Researcher: The binder covers a patch of helices and loops on a gamma-glutamylcyclotransferase AIG2-like domain-containing protein from Balneolaceae.

Target sequence: MNDRYIVVYGLLKSMYDNEAAVFVRKHCRLVGEATFPGYLYDLENYPGVIYDEDSPFTVFGELFQITGDRVALTSFLDEFENVGPRFEHPNEYRKEVIPVTVGDKIYEASCYLYNRNPDGLKLIESGRYENIHGTRK

Starting minibinder: SKAVARFRSFLKFMLRKLINFRRWIKSELKENPGEETLEKKEEEAESFLAFLISFFLFAVEDFFEQLEEEEEEEEEEEEEEQ

Backbone model:
């Protein structure tokens, strides 16, 4: 039951056609638009999020239920997000389980949260990342 | 073609991952030479190779699926032109 959901808020959303987003959709079923309290930052070509239950801002993402090979998906996403001991420390993202809302239900979902100091980053107050031309470096 | 562009972008991503992995291995062996370090790096290399193979096979399948869809779209356009 645990770790059967992921929430994405950036370049992995269903509006994107990069190979990573396609890989997610082939291993998951889209449940719906997810919301959670936090801060969405513009990192120029891709976003980052901080979860904070006391935030006045709402982040809008997408909740996916894993239907395919969970180990393959997890390994791919960790590599895509550069999470692990072989990447520069602090890692730019860390994987955590957070509560997110879809409709009237709350789900526990894995999320790649921004893991560095956000000082000076541009806040996207709308909570929606919609940069169609963004790519992850 | 859209299929070709997407596959090229994938290849750039994979190349970048390979370069960064080789750089990391060299750095770790230089900083911590020894048999224990070598064994740990062999395990990391096996895991990284499995990632490369799995993702490459996925991308090749996706490339041919996209190419087939583009051929179907071209055939439909030709029929509509009369």
């Amino acid at each position: 039951m645990n770790d059967r959901y992921i929430v994405v808020y950036g370049l992995l959303k269903s509006m994107y056609d990069n190979e990573a987003a396609v890989f997610v959709r082939k291993h998951c079923r889209l449940v719906g638009e997810a919301t959670f309290p936090g801060y969405l930052y513009d990192l120029e070509n891709y976003p980052g999020v901080i979860y904070d239950e006391d935030s006045p801002f709402t982040v809008f993402g997408e909740l996916f239920q894993i239907t395919g090979d969970r180990v393959a998906l997890t390994s791919f996403l960790d590599e895509f997000e550069n999470v692990g001991p072989r990447f520069e420390h602090p890692n730019e993202y860390r994987k955590e389980v957070i509560p997110v809302t879809v409709g009237d239900k709350i789900y526990e979902a894995s999320c790649y949260l921004y893991n560095r100091n956000p000082d000076g980053l541009k806040l996207i107050e709308s909570g929606r990342y919609e940069n169609i031309h963004g790519t992850r470096k | 073609s859209k299929a070709v562009a997407r596959f090229r972008s994938f290849l750039k991503f994979m190349l970048r991952k390979l370069i960064n992995f080789r750089r990391w291995i060299k750095s770790e062996l230089k900083e911590n030479p020894g048999e224990e370090t070598l064994e740990k790096k062999e395990e990391e290399a096996e895991s990284f190779l499995a990632f490369l193979i799995s993702f490459f096979l996925f991308a090749v399948e996706d490339f041919f699926e996209q190419l087939e869809e583009e051929e179907e779209e071209e055939e439909e356009e030709e029929e509509e032109e009369q």

What is that surface like?

Modeller: The target's helices present hydrophobic Val22, Phe23, Phe76 and Phe80 among charged Glu19, Lys26 and Glu79, while a loop adds Asn82, Arg86 and Phe87. Two binder helices lie across this patch. All structures and outcomes here are computed predictions, not measurements.

Researcher: What does Asn20His + Phe58Ile do?

Modeller: Predicted binding is essentially unchanged, so the start remains the working design. Asn20, in the binder's first helix, has no steady contact, while Phe58, in the second, rests against target Phe23 and Lys26. The variant cannot be placed reliably, leaving its contacts unknown.

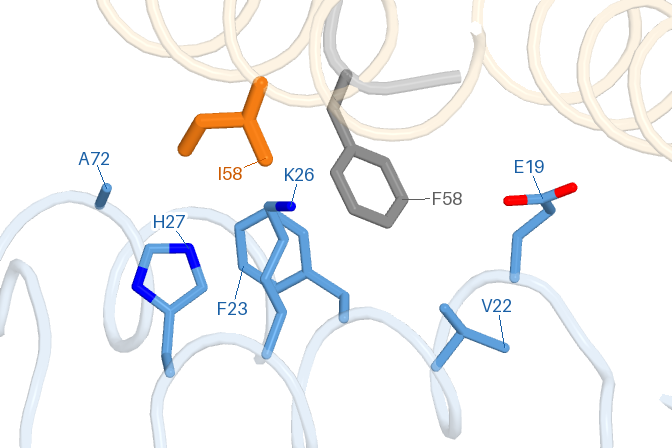
Phe58Ile near target Val22, Phe23 and Lys26, with the old side chain gray, the new one orange and target residues blue. Each close-up shows one of several predicted models, with close polar atoms joined by dashes; the text counts only contacts that most of the models share.

Researcher: And Asn20His + Glu43Ala?

Modeller: A large predicted gain, and both changes are kept. His20 lies against target Arg86 and Phe87, which plausibly suit its flat ring. Position 43, in the second helix, makes no steady contact either way, but neighbouring Glu44 gains a salt bridge to target Arg86 as binder Phe48 leaves it. Neither change can be credited alone.

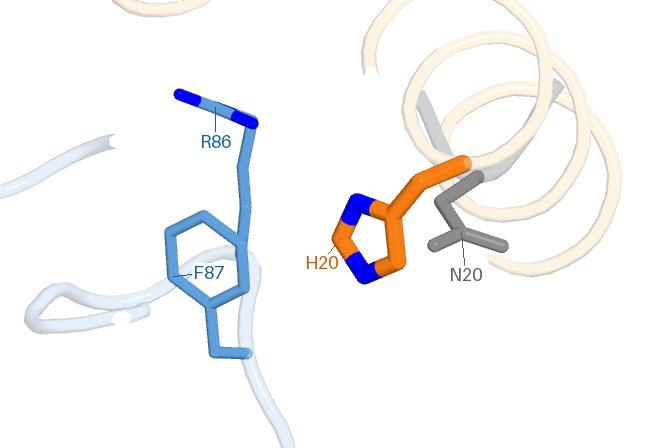
Asn20His beside target Arg86 and Phe87.

Researcher: How does Arg16Trp + Glu44Lys fare?

Modeller: It is predicted to impair binding and is dropped. In the first helix, Trp16 only grazes target Asn82 and Lys137, where arginine had no steady contact. Lys44 still touches target Pro85 and Arg86, but the salt bridge goes, and His20 loses Arg86 too. Facing arginine with another positive charge probably contributes.

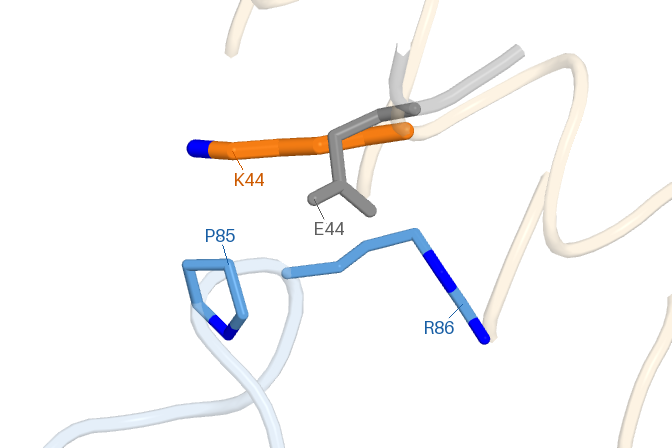
Glu44Lys beside target Pro85 and Arg86.

Researcher: What about Phe10Ser + Ala59Ser?

Modeller: Predicted binding is stronger, so this becomes the working design. Phe10, in the first helix, lay against target Glu19 and Val22; serine just brushes Glu19. Position 59, in the second, has no steady contact before or after. Binder Arg6 now reaches target Val22 and hydrogen-bonds to the backbone of target Asp17, perhaps using the room the ring vacates.

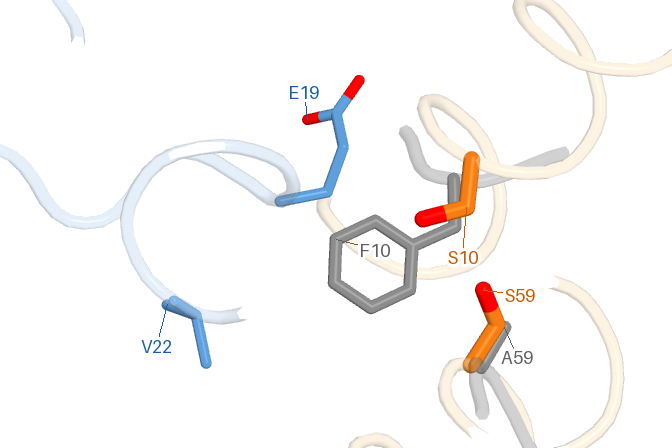
Phe10Ser + Ala59Ser with target Glu19 and Val22.

Researcher: What comes of Phe13His + Glu44Gln?

Modeller: A large predicted loss, with no dependable binding arrangement, so neither is kept. Phe13, in the first helix, meets target Phe76 and Phe80, and histidine is a more polar partner for those rings. Glutamine lacks the charge Glu44 pairs with target Arg86. Either could be responsible.

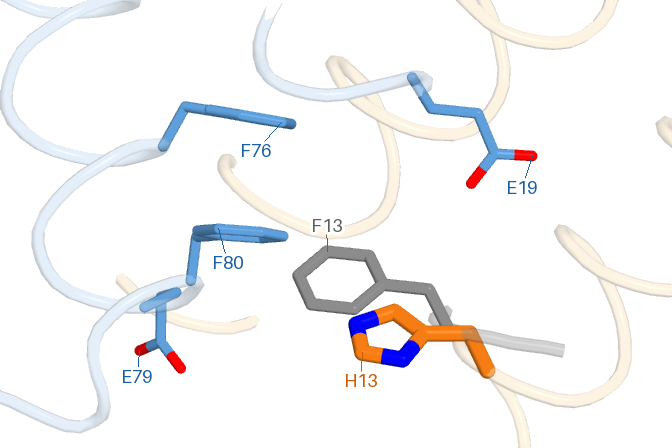
Phe13His near target Phe76, Glu79 and Phe80.

Researcher: And Ser10Asn + Phe51Tyr?

Modeller: Predicted binding is much weaker and the placement uncertain, so the working design stands. Ser10 hardly reaches target Glu19, whereas Phe51, in the second helix, sits against target Phe76 and Glu79. Tyrosine's hydroxyl may not fit there, though asparagine could also be at fault.

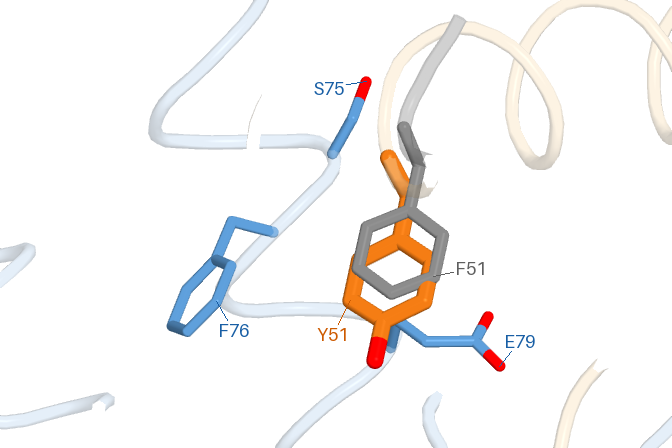
Phe51Tyr near target Ser75, Phe76 and Glu79.

Researcher: How about Phe13Arg + Phe58Trp?

Modeller: This is predicted to impair binding greatly and is set aside. No trustworthy pose emerges. Arginine brings charge to where Phe13 meets target Phe76 and Phe80, and tryptophan may crowd the place Phe58 occupies against target Val22, Phe23 and Lys26.

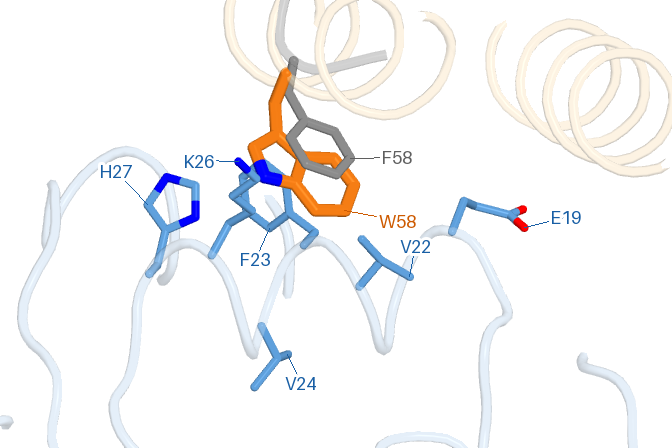
Phe58Trp near target Val22, Phe23 and Lys26.

Researcher: What happens with Phe58Trp + Glu65Lys?

Modeller: A large predicted loss, also discarded, with the binder's position unresolved. Glu65, in the second helix, forms a salt bridge with target Lys26, which a lysine would be expected to repel. Trp58 appears in both losing pairs, making its bulk suspect without isolating it.

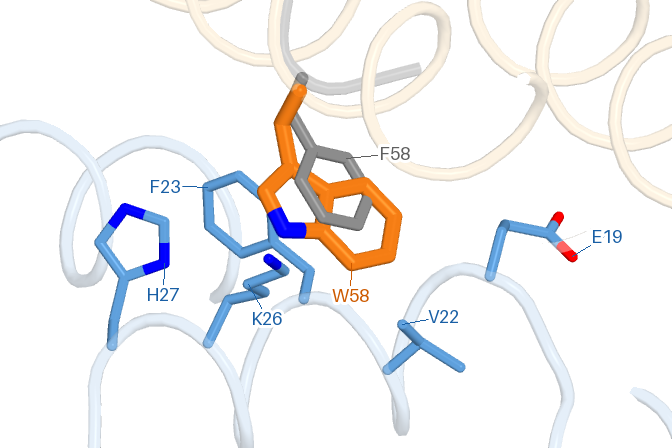
Phe58Trp with target Glu19, Val22, Phe23 and Lys26.

Researcher: And Ser10His + Phe48Gln?

Modeller: Predicted binding is far weaker, so neither carries forward. Phe48, in the second helix, leans on target Glu79, and glutamine offers less nonpolar surface. Histidine puts a ring back where Ser10 skims target Glu19. Without a credible pose, these remain guesses.

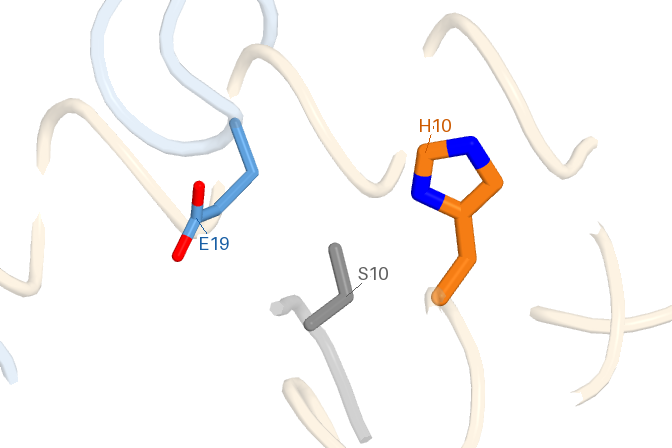
Ser10His beside target Glu19.

Researcher: What does Phe58Ile do by itself?

Modeller: It gives a large predicted gain and joins the working design. Ile58 retains the ring's contacts with target Val22, Phe23 and Lys26 and adds Glu19. Elsewhere, Ser10 hydrogen-bonds to target Glu19, Lys17 gains a salt bridge to target Glu79, and Phe13 trades target Phe76 for Arg136. Binder Arg6 and Ser9 lose contacts with target Val22 and Glu19, respectively.

The smaller, branched side chain may let the helices settle better. The same change brought no predicted gain alongside Asn20His in the first round, so its value seems to depend on the surrounding sequence.

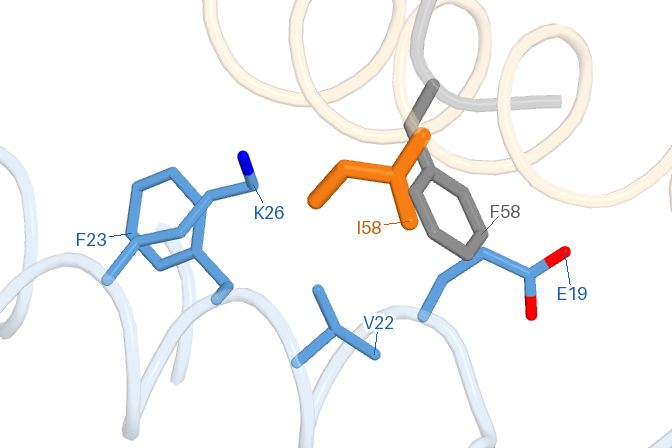
Phe58Ile with target Glu19, Val22, Phe23 and Lys26.

Researcher: How does Phe51Leu + Phe55Tyr fare?

Modeller: Predicted binding drops sharply, and the pair is rejected. Both second-helix rings touch target Phe76 and Phe80, with Phe51 also meeting Glu79 and Phe55 meeting Glu19. The variant has no reliable pose; leucine may underfill this aromatic cluster, or tyrosine may bury a hydroxyl in it.

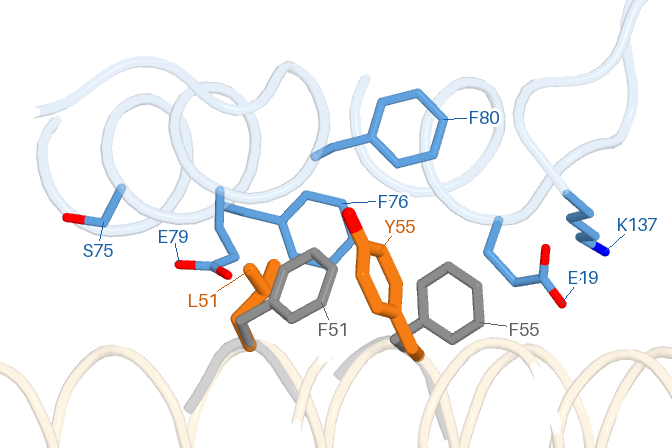
Phe51Leu + Phe55Tyr near target Glu19, Phe76, Glu79 and Phe80.

Researcher: And Phe21Asp + Phe51Lys?

Modeller: A large predicted loss, with doubtful placement, leaves the working design as it is. Phe21, in the first helix, lies along target Arg86. Aspartate could in principle pair with that charge but gives up the broad ring face. Lys51 could likewise pair with target Glu79, yet brings charge against Phe76 and Phe80.

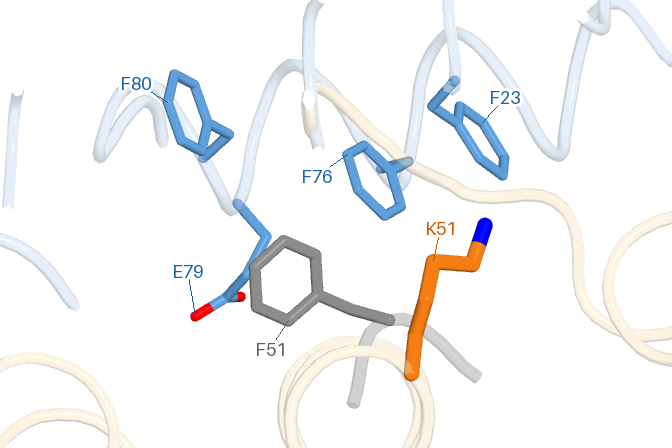
Phe51Lys near target Phe76, Glu79 and Phe80.

Researcher: What about Lys17Ile + Ser59Asn?

Modeller: These are predicted to impair binding severely and are not retained. Lys17, in the first helix, forms a salt bridge with target Glu79 and hydrogen-bonds to its backbone and to target Asn82, none of which isoleucine's side chain can do. Ser59 by now hydrogen-bonds to target Glu19, where asparagine may be too large. The new contacts cannot be established.

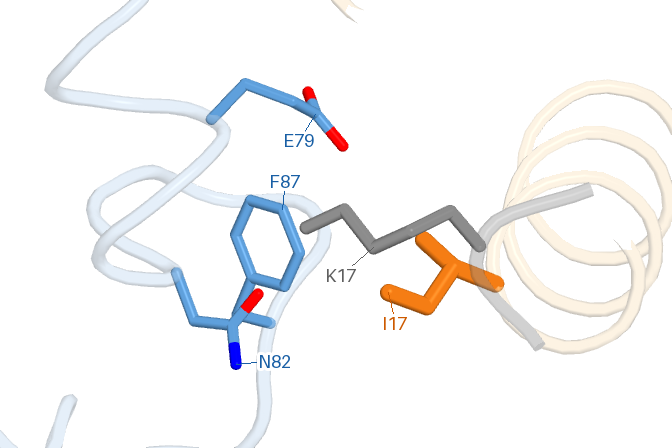
Lys17Ile near target Glu79, Asn82 and Phe87.

Researcher: What does Phe51Ala do?

Modeller: Predicted binding is much weaker, so phenylalanine stays. Alanine removes the ring touching target Phe76, Glu79 and Phe80, and no convincing pose remains. As a single change, this shows that the prediction depends on that side chain, probably because it fills the space between the two proteins.

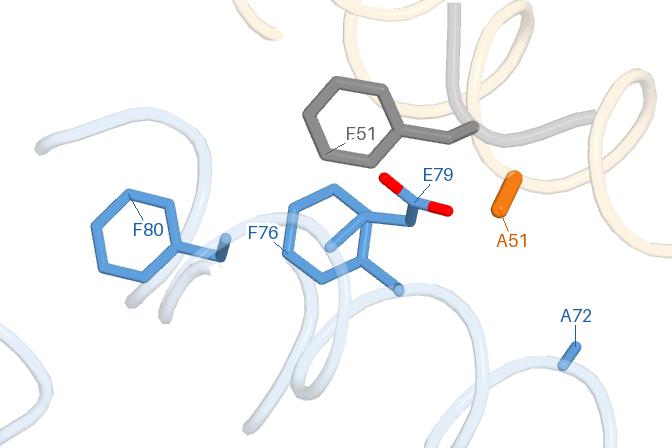
Phe51Ala near target Phe76, Glu79 and Phe80.

Researcher: And Lys17Leu + Phe55Leu?

Modeller: The result is a large predicted loss, and both are dropped. Leu17 cannot supply lysine's polar bonds to target Glu79 and Asn82, while Leu55 offers target Phe76 and Phe80 less surface than a ring. The pose is uncertain and the two effects are inseparable.

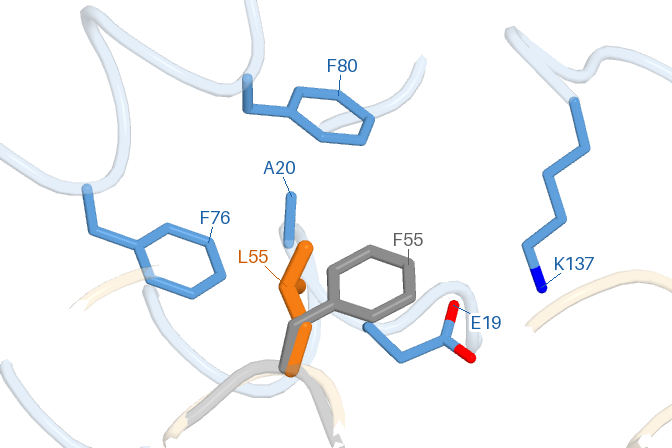
Phe55Leu near target Glu19, Phe76 and Phe80.

Researcher: How about Arg16Ser + Ile58Lys?

Modeller: Predicted binding falls steeply, so the working design holds. Arg16 only grazes target Arg136 and Lys137, whereas Ile58 is nestled against target Val22, Phe23 and Lys26. Adding positive charge there seems the likelier problem, though there is no dependable pose to check.

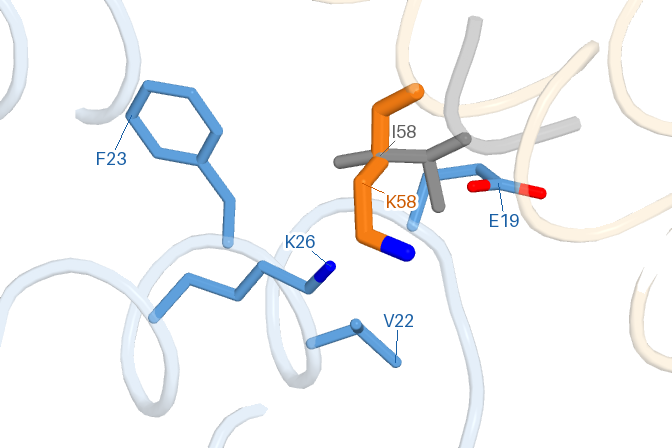
Ile58Lys with target Glu19, Val22, Phe23 and Lys26.

Researcher: What comes of Trp24Met + Phe51His?

Modeller: The pair is predicted to impair binding heavily and is discarded, its placement unclear. Trp24, in the first helix, offers target Arg86 an aromatic face that methionine lacks. His51 keeps a ring, but a smaller, more polar one that may suit target Phe76 and Phe80 poorly.

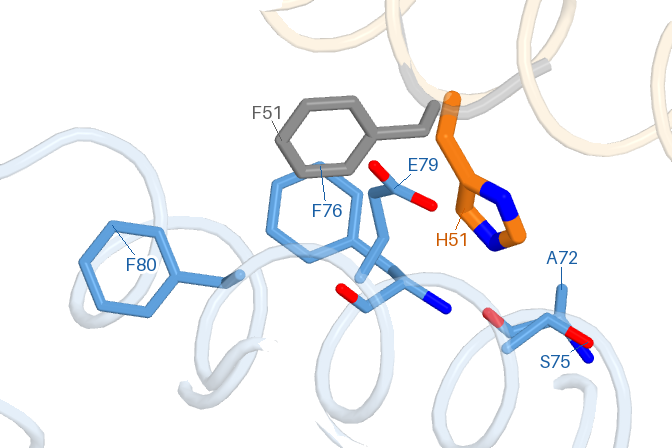
Phe51His near target Phe76, Glu79 and Phe80.

Researcher: And Phe13Glu + Trp24Gln?

Modeller: A large predicted loss, with no reliable pose, so neither is adopted. Phe13 touches target Phe80, Arg136 and Lys137. Glutamate might complement the latter two but sacrifices hydrophobic contact, while Gln24 removes a ring from beside target Arg86.

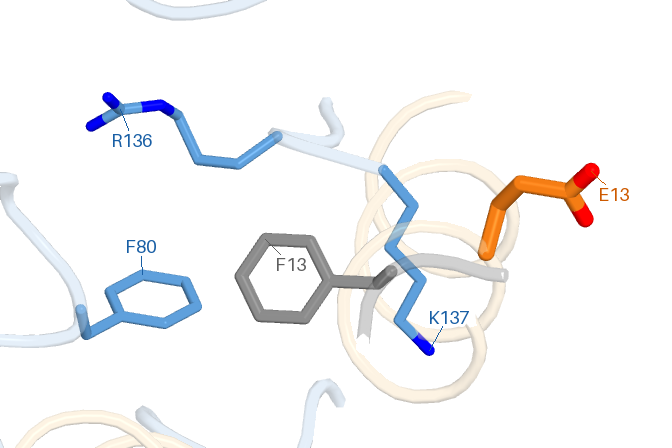
Phe13Glu near target Phe80, Arg136 and Lys137.

Researcher: What does Ser10Arg + Arg16Glu do?

Modeller: Predicted binding is far weaker, and the pair is dropped. Arg10 makes a salt bridge with target Glu19, replacing serine's hydrogen bonds to Glu19 and Lys137, while Glu16 merely brushes target Lys137. Meanwhile Phe13 loses target Arg136, and Lys17 loses its salt bridge to target Glu79. One new charge pair apparently does not offset the disturbance.

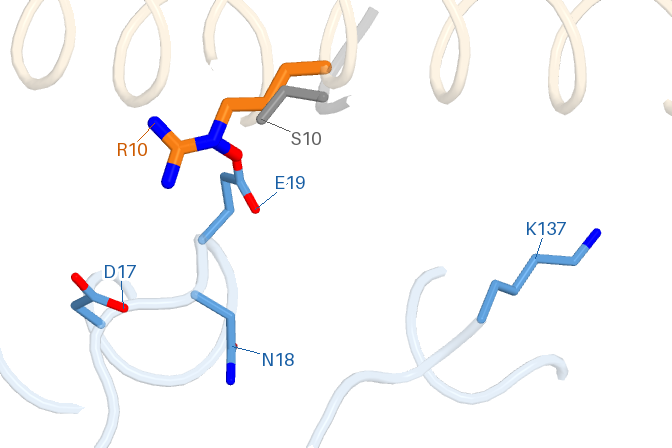
Ser10Arg near target Asp17, Glu19 and Lys137.

Researcher: Which design is best overall?

Modeller: The one carrying Phe10Ser + Asn20His + Glu43Ala + Phe58Ile + Ala59Ser. It has a confidently modelled interface and a large predicted gain over the start.

Final sequence: SKAVARFRSSLKFMLRKLIHFRRWIKSELKENPGEETLEKKEAEAESFLAFLISFFLISVEDFFEQLEEEEEEEEEEEEEEQ

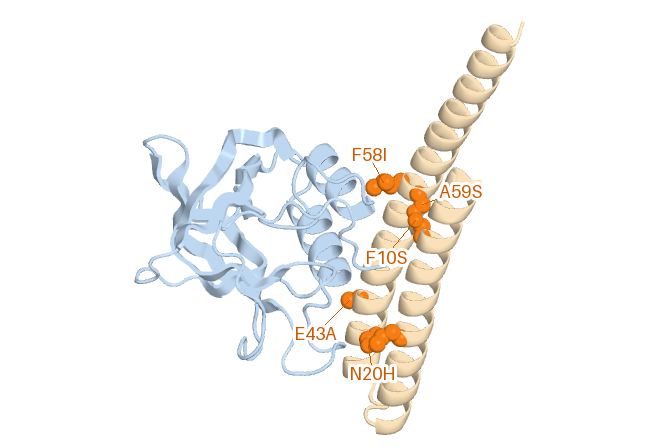
The final complex, with the target pale blue, the binder pale orange and side chains that differ from the start as orange spheres.

Researcher: What does this target want from a binder?

Modeller: The predictions favor phenylalanines at binder positions 13, 51 and 55 around target Phe80, the latter two also covering Phe76. Against target Val22 and Phe23, they favor compact, hydrophobic isoleucine at 58. Evidence is clearest for 51 and 58, each changed alone.

Around that core, they favor binder Lys17 for target Glu79 and Asn82, and small serines at 10 and 59 for target Glu19. At the target's loop, binder His20 meets Phe87, while Phe21, Trp24 and Glu44 offer Arg86 rings and a negative charge. Binder Glu61 pairs with target Lys26. These preferences rest on paired changes or contacts alone, so they are less certain.

The predictions argue against shrinking the core phenylalanines or making them polar, putting tryptophan or lysine at 58, enlarging position 10, making 17 hydrophobic, and facing target Arg86 or Lys26 with positive charge.